A tyrosine on an exposed strand marked the centre of the site on the target, a NUDIX hydrolase from Actinomycetes. A 92-residue minibinder was modelled against this site, and each mutant was compared with the best design so far, the current lead. All structures, and all verdicts on whether a change strengthened, weakened or maintained binding, came from computation rather than experiment.

Target sequence: MEITQVYGWLVDGHGRVMARIDDGHWGLPGGTPELYDSDRVATLVREVDEEVQVRIADPVYLGYQEVLHPNHRSHAQLRMVARITELLPRRPDPDNGRIHGRILASFDAVLDGLNWGPSTEGQAECARRIAEARWGLPVMSPTAGPALD

Starting binder: METTNLMFESGKFLVSLSKERYKDEDGEEITVLGAFGANAPLFAAGDDDEEEELEEFLEELEEELEEEEDEDDEELERALRRFRRFLRRFRR

The predicted pose of the binder on its target:
Amino acid sequence: MEITQVYGWLVDGHGRVMARIDDGHWGLPGGTPELYDSDRVATLVREVDEEVQVRIADPVYLGYQEVLHPNHRSHAQLRMVARITELLPRRPDPDNGRIHGRILASFDAVLDGLNWGPSTEGQAECARRIAEARWGLPVMSPTAGPALD
Amino acid sequence: METTNLMFESGKFLVSLSKERYKDEDGEEITVLGAFGANAPLFAAGDDDEEEELEEFLEELEEELEEEEDEDDEELERALRRFRRFLRRFRR
Repeated sequence: MEITQVYGWLVDGHGRVMARIDDGHWGLPGGTPELYDSDRVATLVREVDEEVQVRIADPVYLGYQEVLHPNHRSHAQLRMVARITELLPRRPDPDNGRIHGRILASFDAVLDGLNWGPSTEGQAECARRIAEARWGLPVMSPTAGPALD
Repeated sequence: METTNLMFESGKFLVSLSKERYKDEDGEEITVLGAFGANAPLFAAGDDDEEEELEEFLEELEEELEEEEDEDDEELERALRRFRRFLRRFRR
């Protein structure tokens, strides 16, 4: 099974999740592994810095989504969860020069914004459980409201 | 579109399995399988005892799915087996 994408549920100290917003569409930060990435954690660290300008720590493998096409090789999108340790000033993405929209919001708000359907609810619950259990983050009741910039 | 979502919890472990099936714009049937897990213990990642307990839980889930004769459960069983292999690879 080939990993073609790496995405992360990034949780800050207030229990909020980072989403990328481009042209009104919400997404998780992440992207395609590059040959110079030492591993999938390195891919996530690079992509979240490039797209949403955050530093992260304590990445945990959450699982994957596998897309199956008739007569084609299957490909997988790896999902992780990590702590946001620093929110940096916004800057252009080196791949395309775009300054992406970014928002910190509750798990429920990000899930709604992604609008990926009911199959995503289990993925998000696993990420929420990890953030609460391992890091003690207030993911059920964030201690700050949404922040968009 | 067809969707199947299964959530399994046993004490400190939560596992989510999902299947979505739909047709793309060319009429081809696309299947998306999701396999995700969480454990409740607060101790650091990489604990060998915790990893072994998770593996035992996942093995039990795989056996439950194997007993089903539904095609949906068969695909989810394969996704769970791949998830188990993935966890072992990334933990090393």

In the starting model, the binder's third strand paired with the target backbone at Leu62, Tyr64, Glu66 and Leu68. Its sheet covered the target helix bearing Ser119, Cys126 and Arg129, while its second helix lay over target Tyr64. Below, changed residues always belong to the binder and their contact partners to the target.

## Mutant 1: position 45

The first mutant carried aspartate in place of Ala45, a loop residue with no stable target contact. Predicted binding was essentially unchanged. Aspartate found no partner either, which probably explained the indifference, and alanine was retained.

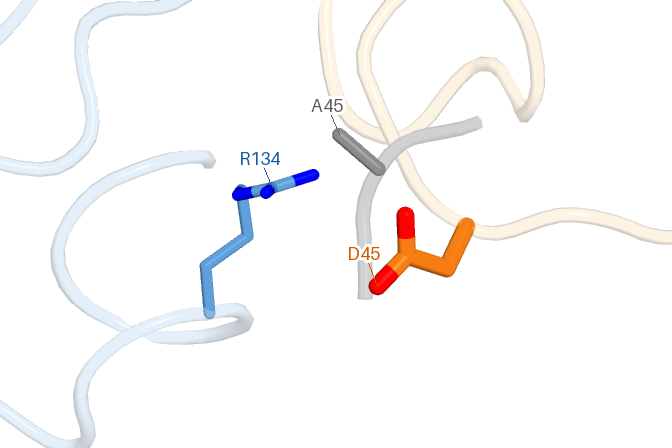
Aspartate (orange) in place of Ala45 (gray), with target Arg134 in blue. Dashes in these pictures mark polar contacts in a single prediction; some don't hold up in repeat predictions, and the text doesn't count them.

## Mutant 2: position 30

Valine was put in place of Ile30, which rested against His69 from the third strand. Neither a gain nor a loss was predicted, and the lead stood. Valine still reached His69, suggesting that isoleucine's extra carbon added little.

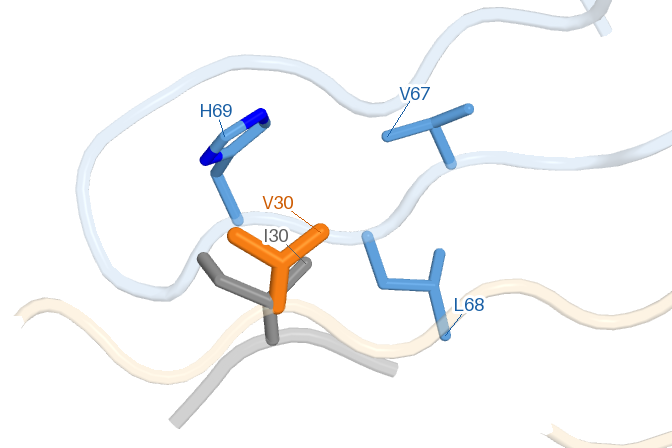
Valine in place of Ile30, with target Val67, Leu68 and His69.

## Mutant 3: positions 9, 31, 54 and 79

This mutant combined arginine in place of each of Glu9, Leu54 and Ala79 with isoleucine in place of Thr31. In the sheet, Glu9 had formed a salt bridge with Arg129 and Thr31 had paired with Leu68. In the helices, Leu54 had no steady partner and the Ala79 backbone hydrogen-bonded to Tyr64.

The combination gave a predicted loss and was discarded. Arg9 set a positive charge beside target Arg129, and position 79 lost its hydrogen bond, while positions 31 and 54 behaved as before. Repulsion was a plausible cause, although no change was isolated.

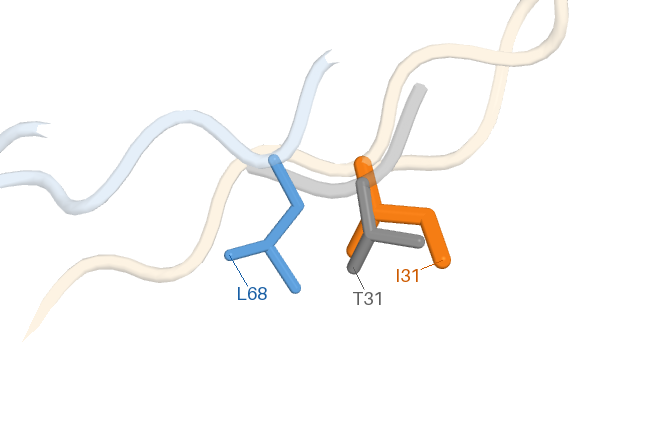
Isoleucine in place of Thr31, with target Leu68.

## Mutant 4: positions 5, 18, 82 and 86

Tyrosine in place of Asn5 and isoleucine in place of Ser18 altered sheet residues touching Ser119. On the second helix, valine went in place of both Arg82, salt-bridged to Glu66, and Phe86, which lay against Tyr64 and Leu78.

Predicted binding held level, and the lead was kept. Tyr5 only grazed Ser119, whereas Ile18 maintained contact. Val82 met Met1 and Tyr64, and Val86 met Tyr61, so new nonpolar contacts may have offset those surrendered.

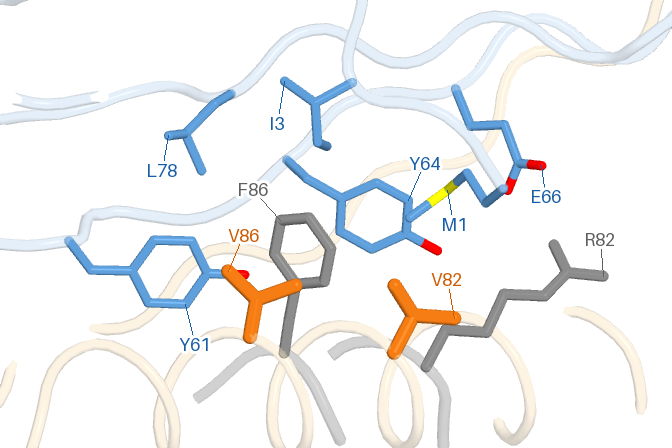
Valine in place of Arg82 and Phe86, with target Met1, Tyr61, Tyr64, Glu66 and Leu78.

## Mutant 5: position 42

Valine was tried in place of Leu42, a loop residue leaning on Ala133 and Arg134. The prediction was neutral, and leucine stayed. The shorter valine lost both partners, implying that this peripheral contact contributed little.

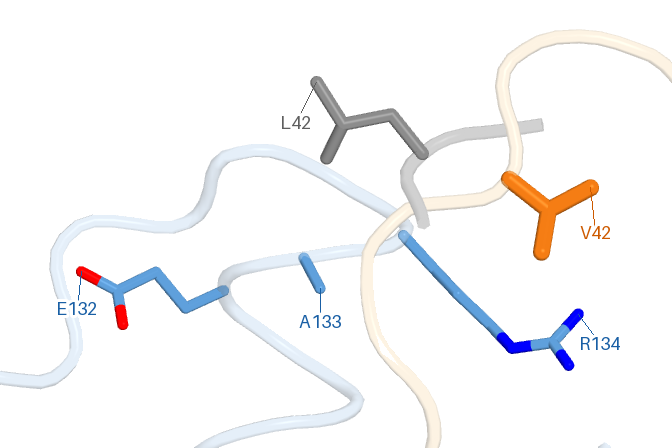
Valine in place of Leu42, with target Glu132, Ala133 and Arg134.

## Mutant 6: position 37

Leucine went in place of Gly37, a third-strand residue paired with the Leu62 backbone. A predicted gain followed, making this mutant the current lead. Leu37 kept the backbone bond without adding a steady side-chain contact, and nearby binder Asn39 acquired a backbone hydrogen bond to Arg134. Replacing a flexible glycine may have steadied the strand in a way that suited leucine's shape, but the contacts offered no clear explanation.

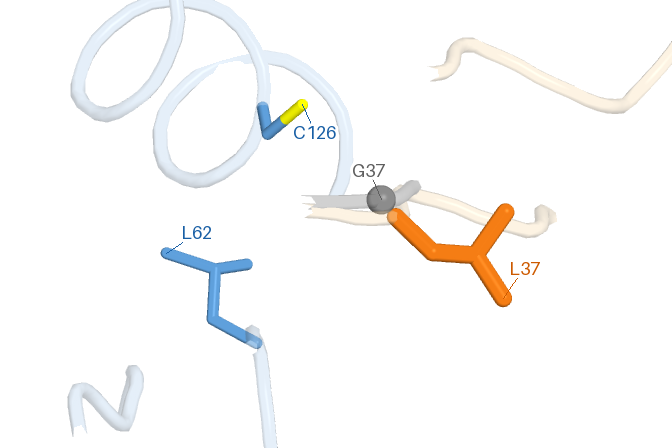
Leucine in place of Gly37, with target Leu62 and Cys126.

## Mutant 7: position 28

Aspartate in place of Glu28 shortened a third-strand side chain that touched Pro70. Modelled binding stayed about the same, and the change was not adopted. Asp28 touched both His69 and Pro70 and hydrogen-bonded to the histidine, perhaps to little effect because water competes for such bonds at an interface rim.

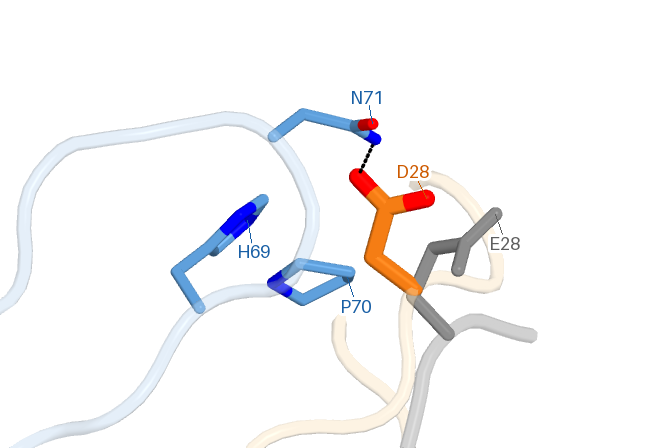
Aspartate in place of Glu28, with target His69, Pro70 and Asn71.

## Mutant 8: positions 36, 40, 82 and 86

The changes were alanine in place of Phe36, aspartate in place of Arg82, and valine in place of Ala40 and Phe86. Phe36 had sat between the target's sheet and helix, among Leu62, Gly63, Tyr64, Arg79, Gln123 and Cys126. Ala40 had brushed Ala133, Arg82 had bridged to Glu66, and Phe86 had covered the patch around Tyr64.

A loss was predicted, so the lead remained. Ala36 retained only Leu62, Gln123 and Cys126, and Asp82 faced the like charge of Glu66. Val86 shifted to Met1, while Val40 gained contact with the target helix. An underfilled pocket and repulsion were both credible causes, but could not be separated.

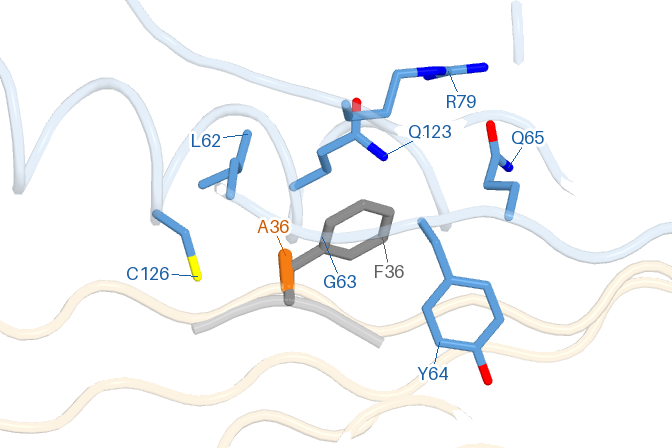
Alanine in place of Phe36, with target Leu62, Tyr64, Arg79, Gln123 and Cys126.

## Mutant 9: positions 5, 7, 16 and 86

This mutant had valine in place of Asn5, glutamate in place of Met7, leucine in place of Ser16 and arginine in place of Phe86. Asn5 had skimmed Pro118 and Ser119, Met7 had lain on Gly122 and Glu125, Ser16 on Gly122, and Phe86 on the Tyr64 patch.

The predicted loss was large, and nothing was carried forward. Positions 5 and 7 disengaged, although Leu16 still met Gly122. Arg86 kept Tyr64 and formed a salt bridge with Glu66, but left Leu78. Putting charges where two nonpolar side chains had fitted probably contributed, especially with target Glu125 near position 7.

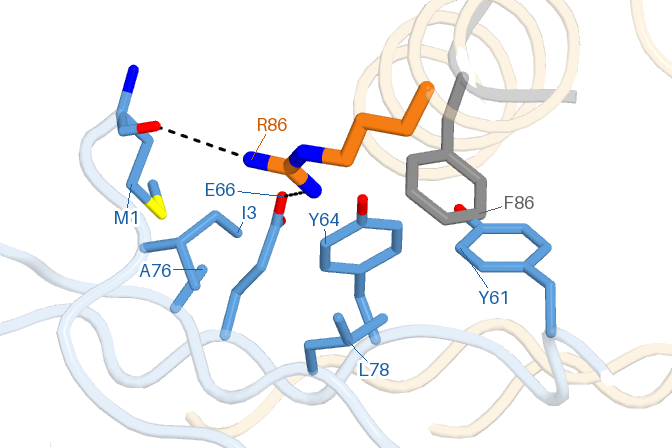
Arginine in place of Phe86, with target Met1, Ile3, Tyr64, Glu66 and Leu78.

## Mutant 10: positions 28, 36, 37 and 38

The third strand received histidine in place of Glu28, serine in place of Phe36, tyrosine in place of Leu37 and isoleucine in place of Ala38. Glu28 had touched Pro70, Phe36 had filled its pocket, Leu37 had paired with Leu62, and Ala38 had nestled against Cys126, Arg129 and Ile130.

A large predicted loss ruled this mutant out. Ser36 reached only Gln123 and Cys126, whereas the other new residues kept or extended their predecessors' contacts. This pointed to the small polar serine as a likely cause, though crowding at positions 37 and 38 remained possible.

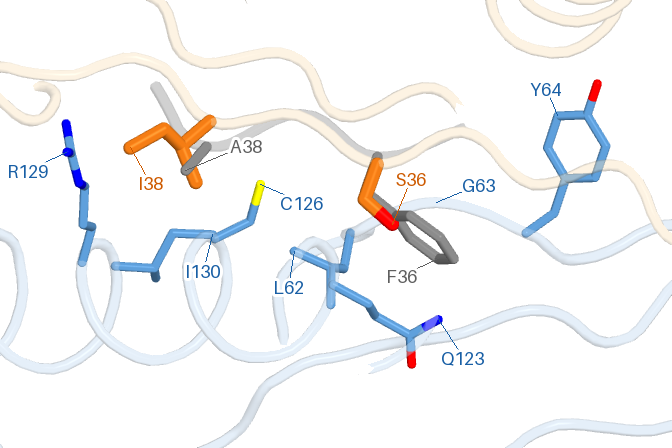
Serine in place of Phe36 and isoleucine in place of Ala38, with target Leu62, Gln123, Cys126, Arg129 and Ile130.

## Mutant 11: position 37

Methionine was tested in place of Leu37, the backbone partner of Leu62. The result was a predicted loss, and leucine was kept. The backbone bond persisted, leaving the difference unexplained by contacts. Leucine's branched, less flexible side chain may simply have fitted better.

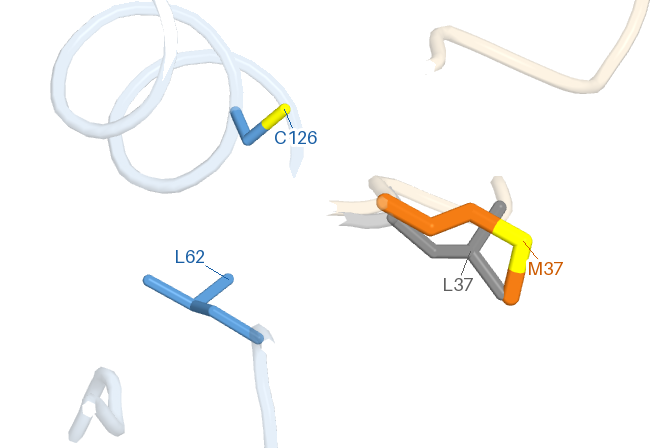
Methionine in place of Leu37, with target Leu62 and Cys126.

## Mutant 12: positions 30, 39, 73 and 90

Valine in place of Ile30 returned, alongside glycine in place of Asn39, serine in place of Asp73 and leucine in place of Phe90. Ile30 had touched His69, and the loop residue Asn39 had hydrogen-bonded to Arg134. On the second helix, Asp73 had no steady partner and Phe90 met Tyr61.

Together they produced a predicted gain, and all four entered the current lead. Val30 and Leu90 kept the same partners, Ser73 had none, and Gly39 gave up the bonds to Arg134. These contacts did not account for the gain. Glycine may have relaxed the loop, but only the valine had been tested alone, with a neutral result.

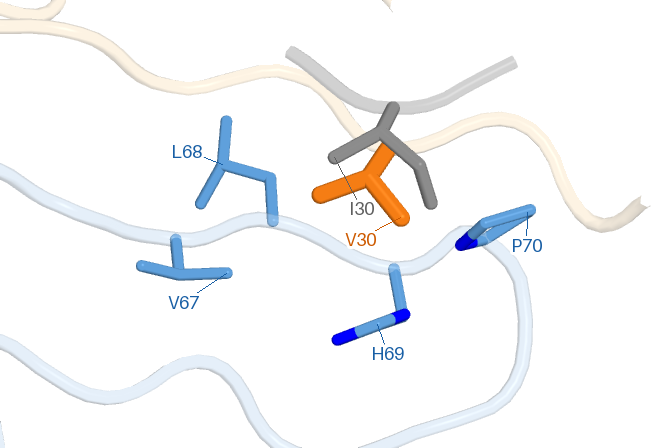
Valine in place of Ile30, with target Val67, Leu68, His69 and Pro70.

## Mutant 13: positions 9, 31, 33 and 37

Glutamine in place of Glu9 was combined with isoleucine in place of Thr31, methionine in place of Leu33 and valine in place of Leu37. Glu9 had bridged to Arg129, and the others had paired with Leu68, Glu66 and Leu62, respectively, with Leu33 also touching Leu68.

The mutant showed a predicted loss and was set aside. Strand pairing survived, and Ile31 gained the packing against Leu68 that Met33 lost. Gln9 made only a hydrogen bond to Arg129. Removing the charge or replacing Leu37 could each have mattered, consistent with mutants 3 and 11.

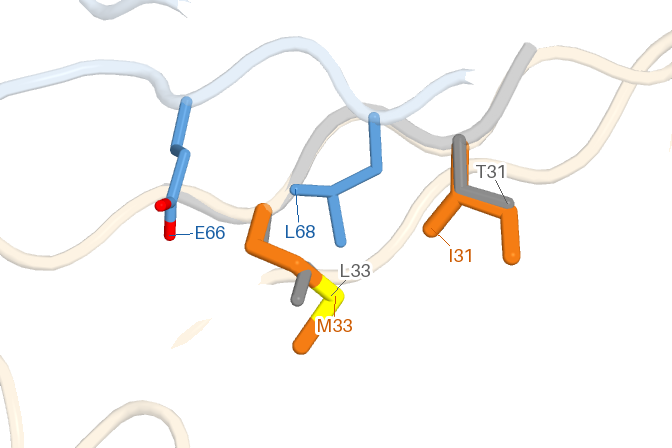
Methionine in place of Leu33 and isoleucine in place of Thr31, with target Glu66 and Leu68.

## Mutant 14: position 86

Arginine was tried alone in place of Phe86, which lay against Tyr64 and Leu78. This brought a predicted loss, so phenylalanine stayed. Arg86 kept Tyr64 and gained a salt bridge to Glu66 but lost Leu78, while binder Phe83 lost its backbone hydrogen bond to Tyr64. Since valine had been tolerated within mutant 4, the patch seemed to prefer a nonpolar side chain even to a complementary charge.

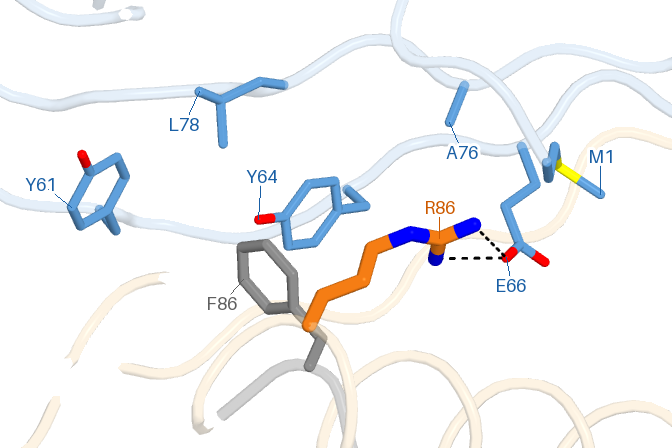
Arginine in place of Phe86, with target Tyr61, Tyr64, Glu66 and Leu78.

## Mutant 15: position 28

Aspartate was again put in place of Glu28, which now hydrogen-bonded to His72. No appreciable gain or loss was predicted, and glutamate remained. Asp28 instead touched His69 and Pro70 and bonded to Asn71, suggesting that this target loop offered roughly equivalent arrangements.

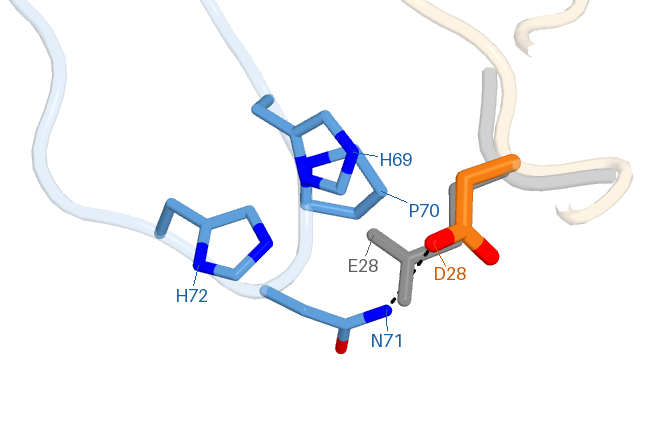
Aspartate in place of Glu28, with target His69, Pro70, Asn71 and His72.

## The resulting design

Mutant 12 was the best overall, with a large predicted gain over the start. It carried Val30, Leu37, Gly39, Ser73 and Leu90.

Final binder: METTNLMFESGKFLVSLSKERYKDEDGEEVTVLGAFLAGAPLFAAGDDDEEEELEEFLEELEEELEEEEDEDSEELERALRRFRRFLRRLRR

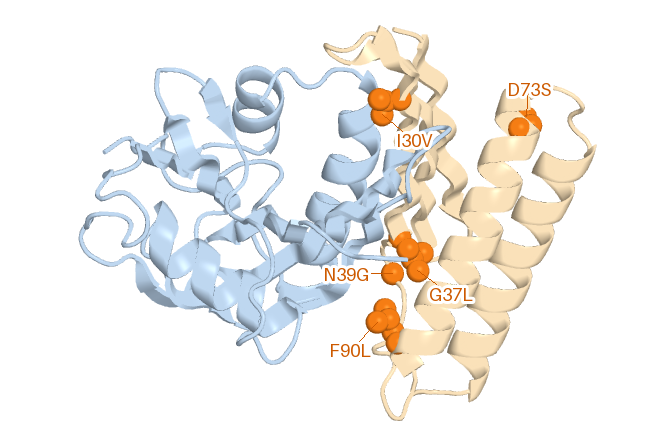
The final complex, with the target pale blue, the binder pale orange and side chains differing from the start as orange spheres.

The predictions favored a binder whose residues 31, 33, 35 and 37 paired with the target's exposed strand, with leucine preferred to glycine or methionine at 37. They also favored a nonpolar residue such as phenylalanine at 86, over target Tyr64 and Leu78. Less directly, combined changes supported a large aromatic at 36, an acid at 9 facing target Arg129, and a nonpolar side chain at 7. Binder positions 28, 30, 42 and 45 tolerated the single changes tried. The features to avoid, on these predictions, were a small residue at 36, arginine at 86, and like charges facing target Arg129 or Glu66.